Designing a nanobody against a Vibrio aldolase

A methionine in a loop, with a proline beside it and helices nearby, marked the site on our target, 2,4-dihydroxyhept-2-ene-1,7-dioic acid aldolase from Vibrio. The binder was a nanobody of 113 residues. All structures and effects here came from calculation, and none was measured in the laboratory.

The target sequence was: MEKYTVIHSEHVSKYLVVLCRHFARKVEANWDDENGEVHFPMGKAYMRADGTTNTLTIRCTAEDEHKVNGVISIIDSHVNMFSRREALELSWQTT

The starting nanobody was: EVQLVESGGGVVQPGGSLRLSCVASRILSSNSWMAWYRQTPGNQRDWLATILGNGMTFYADSVKGRFTVSRDNAKNTVYLQMNSLRPEDTALYYCRDLEDGYWGQGTLVTVSS

Modelled complex:
Amino acid sequence: MEKYTVIHSEHVSKYLVVLCRHFARKVEANWDDENGEVHFPMGKAYMRADGTTNTLTIRCTAEDEHKVNGVISIIDSHVNMFSRREALELSWQTT
Amino acid sequence: EVQLVESGGGVVQPGGSLRLSCVASRILSSNSWMAWYRQTPGNQRDWLATILGNGMTFYADSVKGRFTVSRDNAKNTVYLQMNSLRPEDTALYYCRDLEDGYWGQGTLVTVSS
């Protein structure tokens, strides 16, 4: 089961790094300036920052929709880590 | 620094029930997400259950239907209700504050006849 969101910003690489660095204190996470992977207890999040299109794609995957929505809830509750520059509200879509 | 203290462990017969408590030394924020793990000697800690700040709960397949996680923010406490206990549930049980990454010291549960 997978859902994704696309964030548009000139700061997408920074947002990816901030999110992944934050989660790495708690769970397994690997990232660079363009790609990130975070392993939550109930599922995973994959992130890709594209500086040419100014997009950050976040894909949340898990065994079922309930668990995917749990990963989404965690991501949504942390969007304020970079909202002081921009008001962000994420829209999630099924793949 | 948040300190987490687990309690409620003990010896119980198969089929029995226990309720574990995890008390935090500070007020848990509405954004905090808490989890229960368990560990047997020589093994890594196994994830059991997670409760999010919005009240959503998640369980490992091995405990789904038998264990229930809940929280009481007024008491800075997270609970794990364990029903239909089995000998394989014998372990040291830990709570964890996943927002800040802190672990409790653990409480021992022994399921034996």

Residues were numbered sequentially along each chain, without an antibody numbering scheme. At the start, the nanobody's W33, W47 and T50 lay against the target's F40, P41 and that methionine, M42, respectively. Its second binding loop, CDR2, followed the target helix running from H66 to H78, while CDR3 reached target K26 and H78. Each mutant was made from the best design so far, called the template, and compared with it. Replacements were carried forward only when a mutant became the new template.

1. The first mutant carried E99D in CDR3, where the glutamate had hydrogen-bonded to target H78 and made a backbone hydrogen bond with target K26. Predicted binding was about the same, and the template stayed. Aspartate kept the backbone bond but lost H78, presumably for lack of reach, which suggested that this bond contributed little in the starting design.

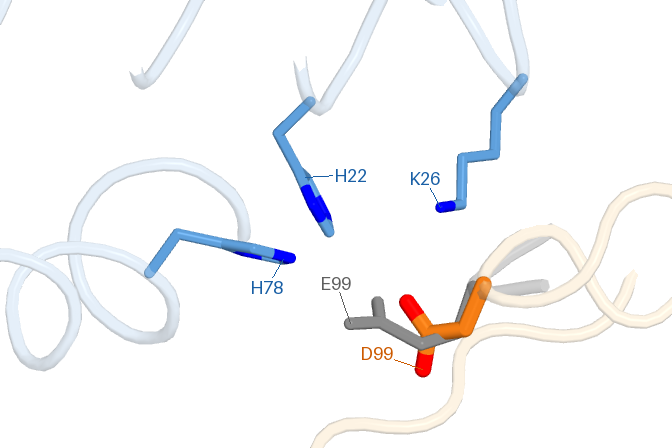
E99D is shown with target H22, K26 and H78, with the old side chain in gray, the new one in orange and target residues in blue. Each close-up shows one of several predicted models, with close polar atoms joined by dashes; the description keeps to bonds found in a majority of the models.

2. This mutant combined W33Y, N54L, F58L and E99D. On the target, the tryptophan had touched F40 and I74, the asparagine had bonded to S73, the phenylalanine had covered M42, H66, K67 and G70, and the glutamate had held K26 and H78. Predicted binding was far weaker. The nanobody could no longer be placed reliably, so there were no new contacts to read, and no single replacement could be blamed.

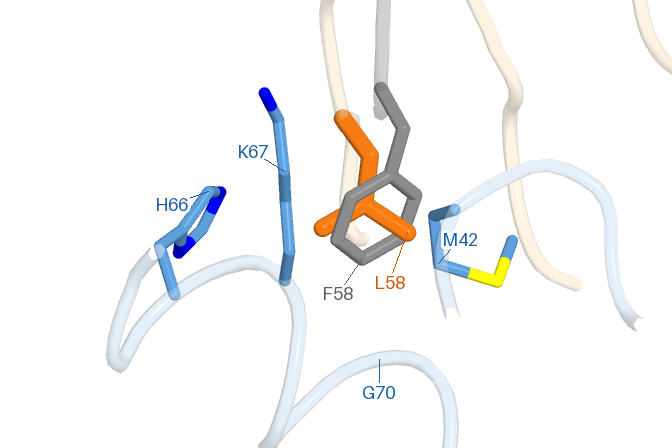
F58L is shown with target M42, H66, K67 and G70.

3. L52S changed a CDR2 leucine that had rested on target G70 and I74. The replacement was expected to hurt greatly, and no dependable bound structure emerged. A glycine leaves a shallow hollow on a helix, and serine was probably too small and polar to cover that hollow and the isoleucine beside it.

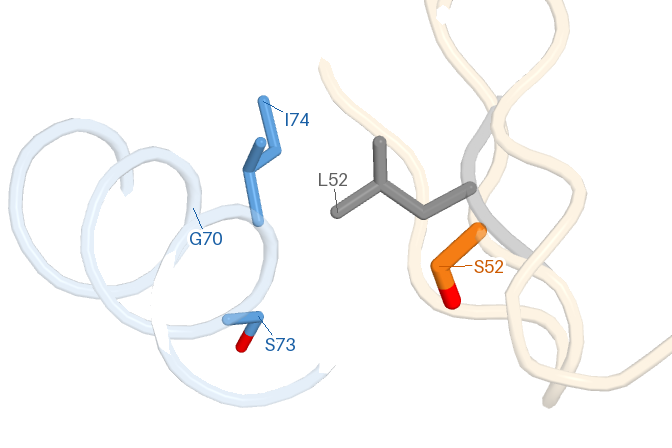
L52S is shown beside target G70, S73 and I74.

4. N54S shortened the CDR2 side chain that had hydrogen-bonded to target S73. Predicted binding became weaker. Serine made no lasting contact with the target; although it can form hydrogen bonds, it probably could not span the same distance.

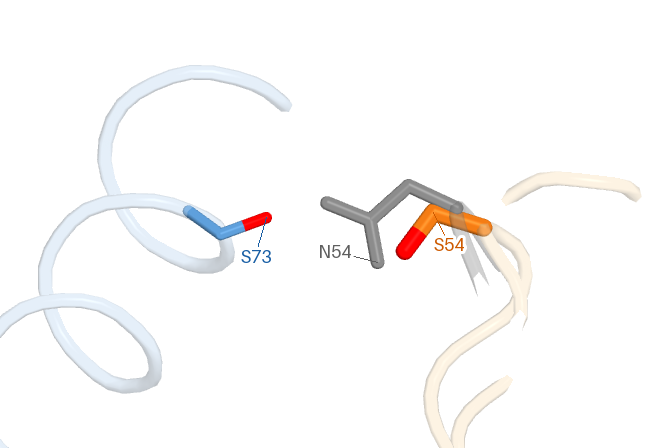
N54S is shown next to target S73.

5. G53S and F58D in CDR2 came together with L98N and D100N in CDR3. The glycine had lacked a steady partner, while the phenylalanine had lain across target M42, H66, K67 and G70. The leucine had made a backbone hydrogen bond with target K26, which the aspartate only grazed. The set was expected to hurt badly, and it left the binding arrangement uncertain. Burying a charge against the target's methionine was one plausible cause, but it was not tested alone.

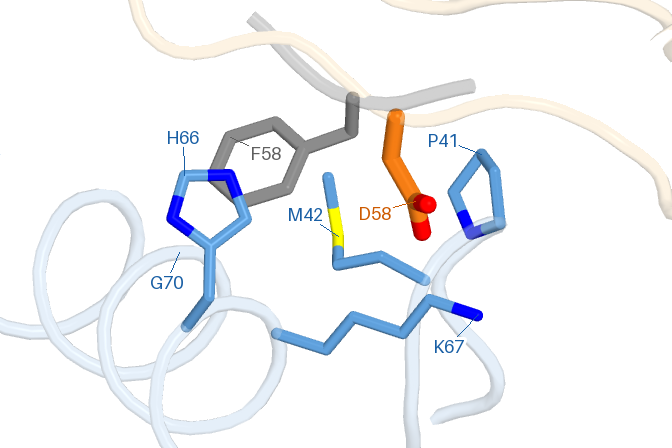
F58D is shown among target P41, M42, H66, K67 and G70.

6. F58V put valine in place of the ring that had covered target M42, H66, K67 and G70. Predicted binding was stronger, and this mutant became the template. Valine retained target M42 and K67. Nanobody W47 gained contact with target M42, and nanobody D61 formed a salt bridge with target K67. The smaller side chain may have let the framework settle closer, outweighing two apparent costs: D61 approached the like-charged target D64, and nanobody L52 left target G70.

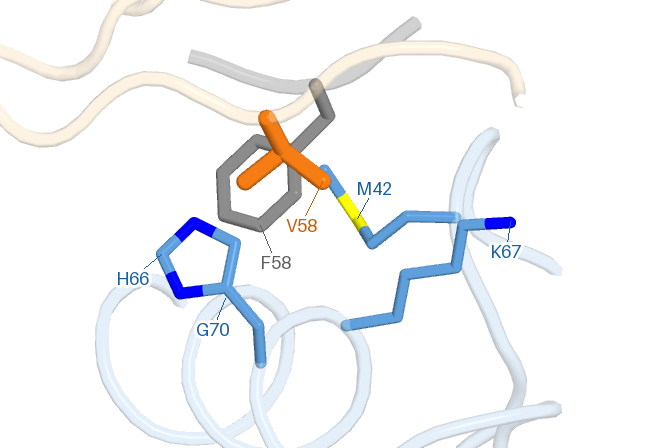
F58V is shown with target M42, H66, K67 and G70.

7. V58H replaced the new valine, which had sat against target M42 and K67. Predicted binding was much weaker, with no trustworthy placement of the nanobody. Since phenylalanine had been accommodated here, size alone seemed an unlikely explanation, and the polarity of histidine's ring probably mattered.

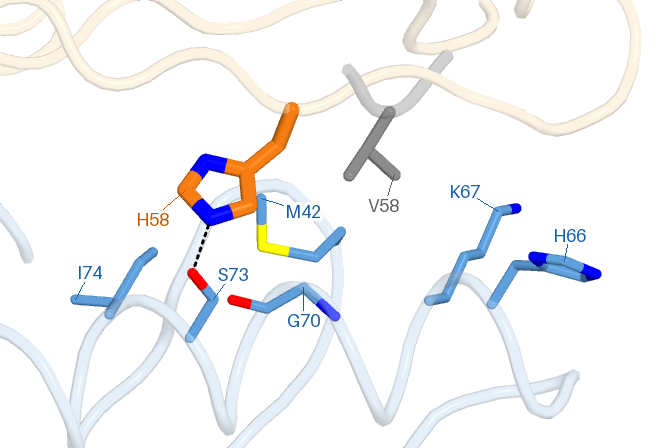
V58H is shown with target M42, H66, K67, G70, S73 and I74.

8. N31Q lengthened a CDR1 residue that had only brushed target S77, H78 and N80. It was expected to make little difference and was not kept. Glutamine just reached target S77. Elsewhere, nanobody W33 gained contact with target P41, and nanobody E99 leaned on target H78, but these additions brought no evident benefit.

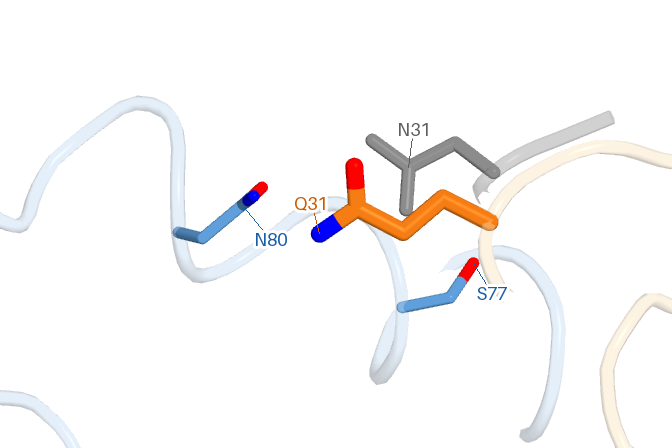
N31Q is shown near target S77 and N80.

9. N54L exchanged the amide that had bonded to target S73 for a nonpolar group of similar size. This was expected to hurt. Leucine found no steady partner, just as serine had found none. Taken together, the two mutants suggested that the hydrogen bond was what made asparagine useful.

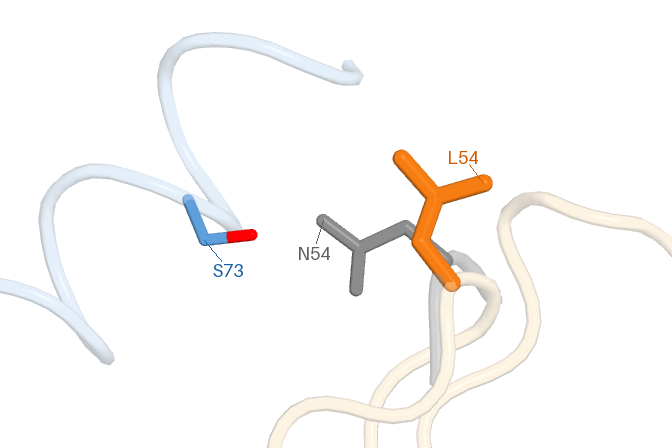
N54L is shown beside target S73.

10. V58Y introduced an aromatic ring where valine had touched target M42 and K67. Predicted binding was far weaker, and the complex could not be modelled with confidence. Tyrosine differs from the original phenylalanine only by a hydroxyl, so, as with histidine, a ring bearing a polar group appeared to suit this spot poorly.

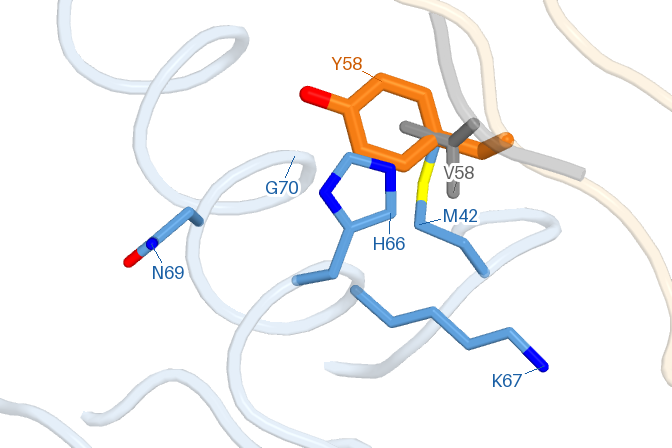
V58Y is shown with target M42, H66, K67, N69 and G70.

11. R96I replaced a CDR3 arginine that had hydrogen-bonded to the backbone of target K26. Predicted binding was far stronger, and the mutant became the template. Isoleucine itself had no stable contact with the target. However, nanobody W33 now met target P41, while nanobody E99 gained a backbone hydrogen bond with target R25 and rested against target H78. The benefit therefore seemed indirect: removing a long, positive side chain near the target's R25 and K26 may have let CDR3 settle more favorably.

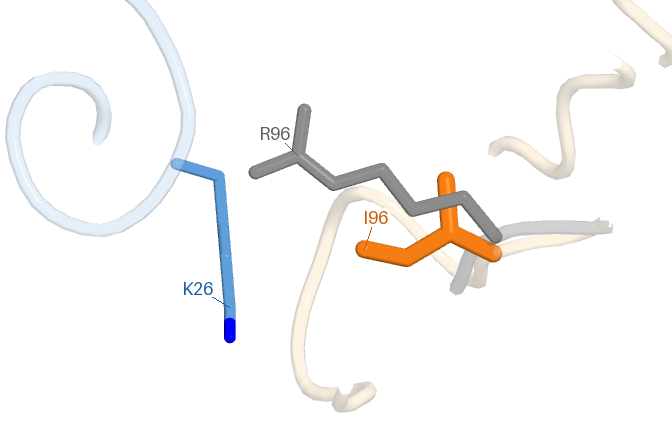
R96I is shown next to target K26.

12. D100N removed the charge from a CDR3 aspartate that, in this template, had formed a salt bridge with target R25. The replacement was expected to hurt severely. Asparagine merely grazed target K26. The backbone bond of nanobody E99 moved from target R25 to K26, and nanobody G101 lost its own backbone bond to that lysine. The salt bridge had probably helped hold the whole loop in register.

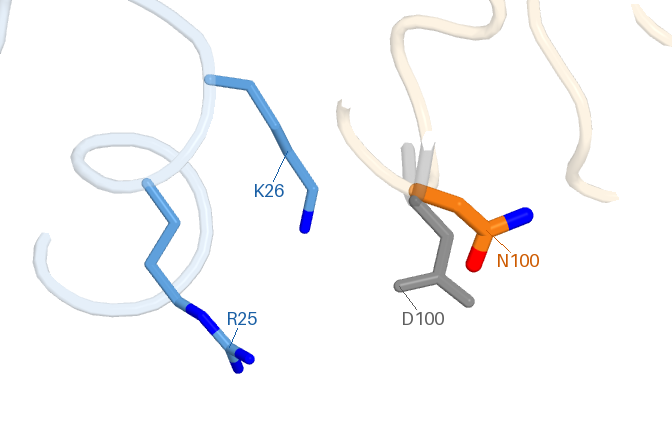
D100N is shown with target R25 and K26.

13. L98I altered the branching of a CDR3 leucine that by now lay against target P41. Predicted binding was weaker. Isoleucine left the proline and only skimmed target K26 and V27. Nanobody W33 also lost target F23, and nanobody V58 lost target H66. Branching closer to the backbone may have spoiled the fit, even though the side chain remained hydrophobic.

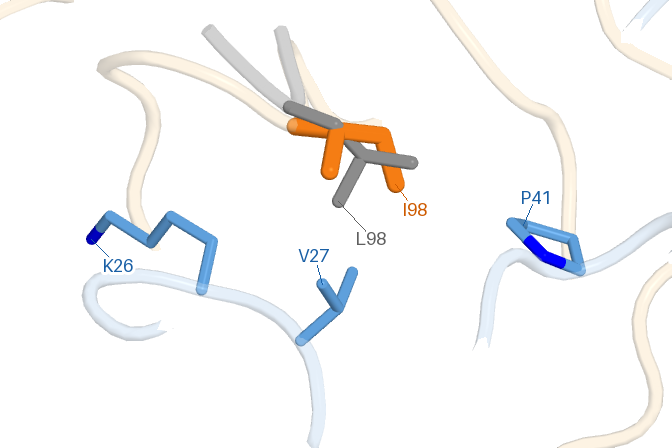
L98I is shown among target K26, V27 and P41.

14. N31M placed a flexible, nonpolar chain where asparagine had lightly touched target S77 and H78. Predicted binding was essentially unchanged, so the template stood. Methionine did lie against target H78 and M81, but the contacts did not explain why this brought no gain. As with glutamine, the position behaved like a tolerant edge of the interface.

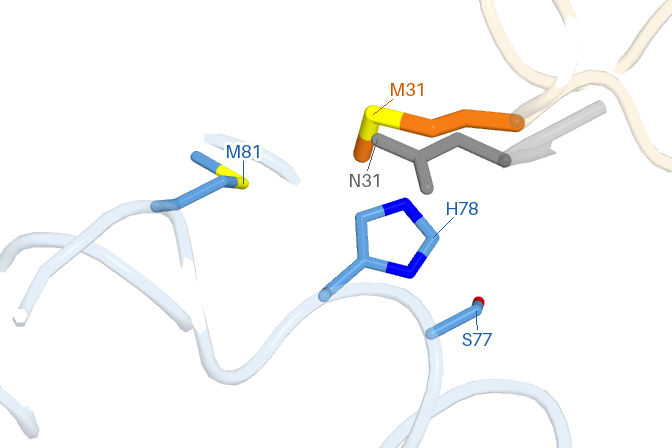
N31M is shown with target S77, H78 and M81.

15. This mutant joined W33I, T50M, N54E and M56N. On the target, the tryptophan had contacted F23, F40, P41 and I74, the threonine M42, the asparagine S73, and the methionine H66, N69 and G70. Together the replacements were expected to hurt greatly, and no convincing complex was obtained. Loss of aromatic packing, crowding at target M42 or loss of the bond to target S73 could each have contributed.

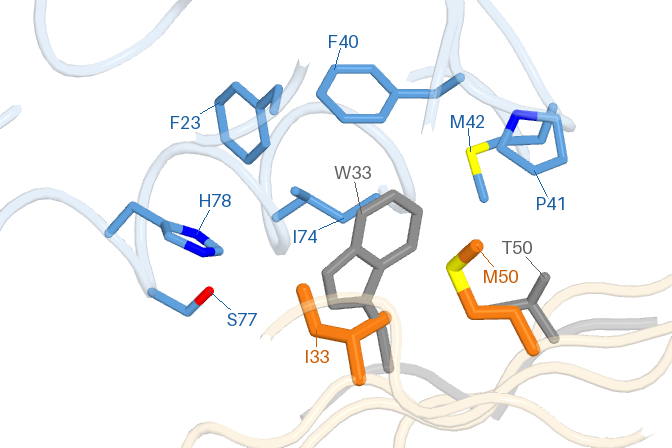
W33I and T50M are shown with target F23, F40, P41, M42, I74, S77 and H78.

16. G101N added a side chain to a CDR3 glycine that had made a backbone hydrogen bond with target K26. Predicted binding became much weaker. Asparagine only brushed target R25 and K26, the salt bridge from nanobody D100 to target R25 disappeared, and nanobody V58 lost target H66. Glycine probably allowed a backbone shape or a close approach that asparagine could not reproduce.

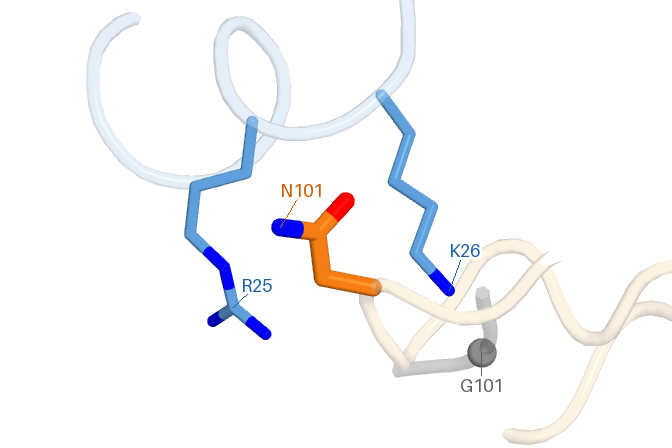
G101N is shown beside target R25 and K26.

17. T50S and M56L in CDR2 were combined with L98Y and E99I in CDR3. On the target, the threonine had touched M42, the methionine H66, N69 and G70, and the leucine P41, while the glutamate had bonded to H22, R25 and H78. Predicted binding was far weaker. Among those target residues, serine scarcely reached M42, the new leucine kept only H66, and isoleucine touched H78 without the hydrogen bonds. Tyrosine shifted to target K26 and V27, and nanobody V58 lost target H66. Several losses probably added up, though their shares could not be separated.

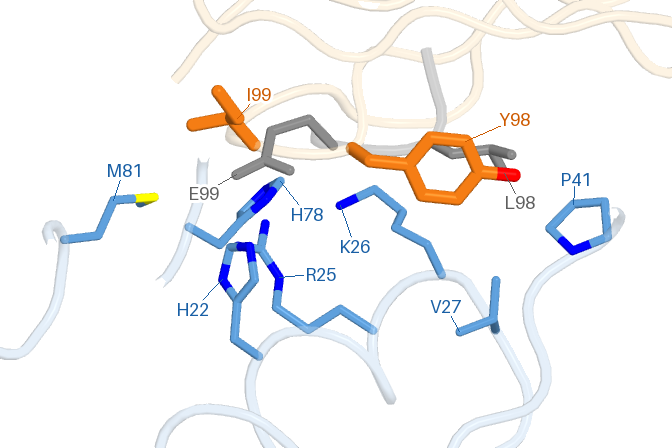
E99I and L98Y are shown with target H22, R25, K26, V27, P41, H78 and M81.

18. This mutant brought together W33Y, T50V, L52I and Y102L. On the target, the tryptophan had contacted F23, F40, P41 and I74, the threonine M42 and the leucine I74, while the tyrosine had grazed K26. The combination was expected to help, and it became the template. Nanobody Y33 kept target F40 and I74, V50 covered target P41 and M42, I52 spread over target G70, S73 and I74, and L102 still only grazed the lysine. Nanobody W47 gained a hydrogen bond to the backbone of target P41 and contact with target K67, and nanobody N31 met target H78. Closer nonpolar packing was a likely reason, but the credit belonged to the set as a whole.

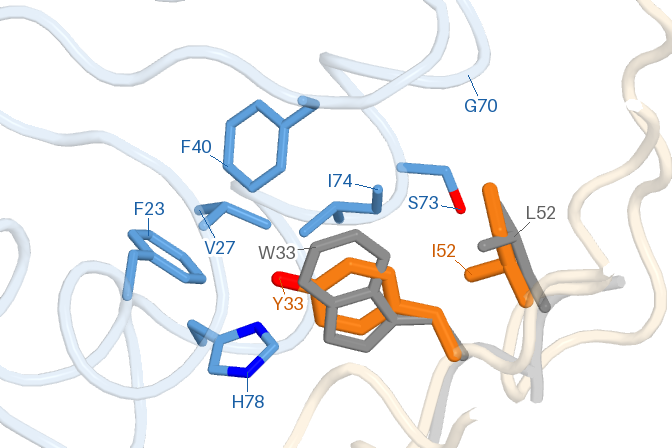
W33Y and L52I are shown with target F23, V27, F40, G70, S73, I74 and H78.

That last template was the best design overall. It carried W33Y, T50V, L52I, F58V, R96I and Y102L, its interface was modelled with confidence, and its predicted binding was far stronger than at the start.

Its sequence was: EVQLVESGGGVVQPGGSLRLSCVASRILSSNSYMAWYRQTPGNQRDWLAVIIGNGMTVYADSVKGRFTVSRDNAKNTVYLQMNSLRPEDTALYYCIDLEDGLWGQGTLVTVSS

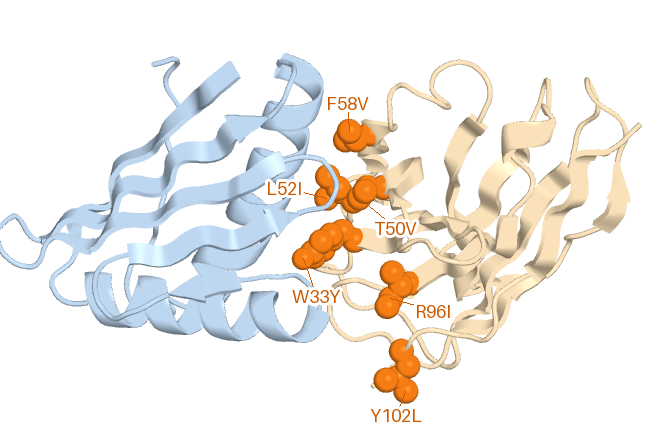
The whole final complex is shown with the target in pale blue, the nanobody in pale orange and the side chains that differ from the start as orange spheres.

What, then, did this target want from a binder? The predictions favored a closely fitted, largely nonpolar surface over the target's F40, P41, M42 and adjacent helix. On the nanobody, that meant an aromatic residue at 33, the framework's W47, leucine at 98, and compact hydrophobic side chains at 50, 52 and 58. Valine at 58 was supported by a single replacement, whereas Y33, V50 and I52 were favored only as part of a group.

Around that core, the predictions favored asparagine at nanobody position 54 to reach target S73, and a CDR3 suited to the target's positive R25 and K26: isoleucine rather than arginine at 96, a negative charge at 100 and glycine at 101. Nanobody E99 bonded to the target's H22 and H78, although its own importance remained unproven, and position 31 tolerated change. The changes to avoid, according to the predictions, were a small polar residue at 52, a polar ring at 58, branching near the backbone at 98, and replacements that gave up the hydrogen bond at 54, the salt bridge at 100 or the glycine at 101.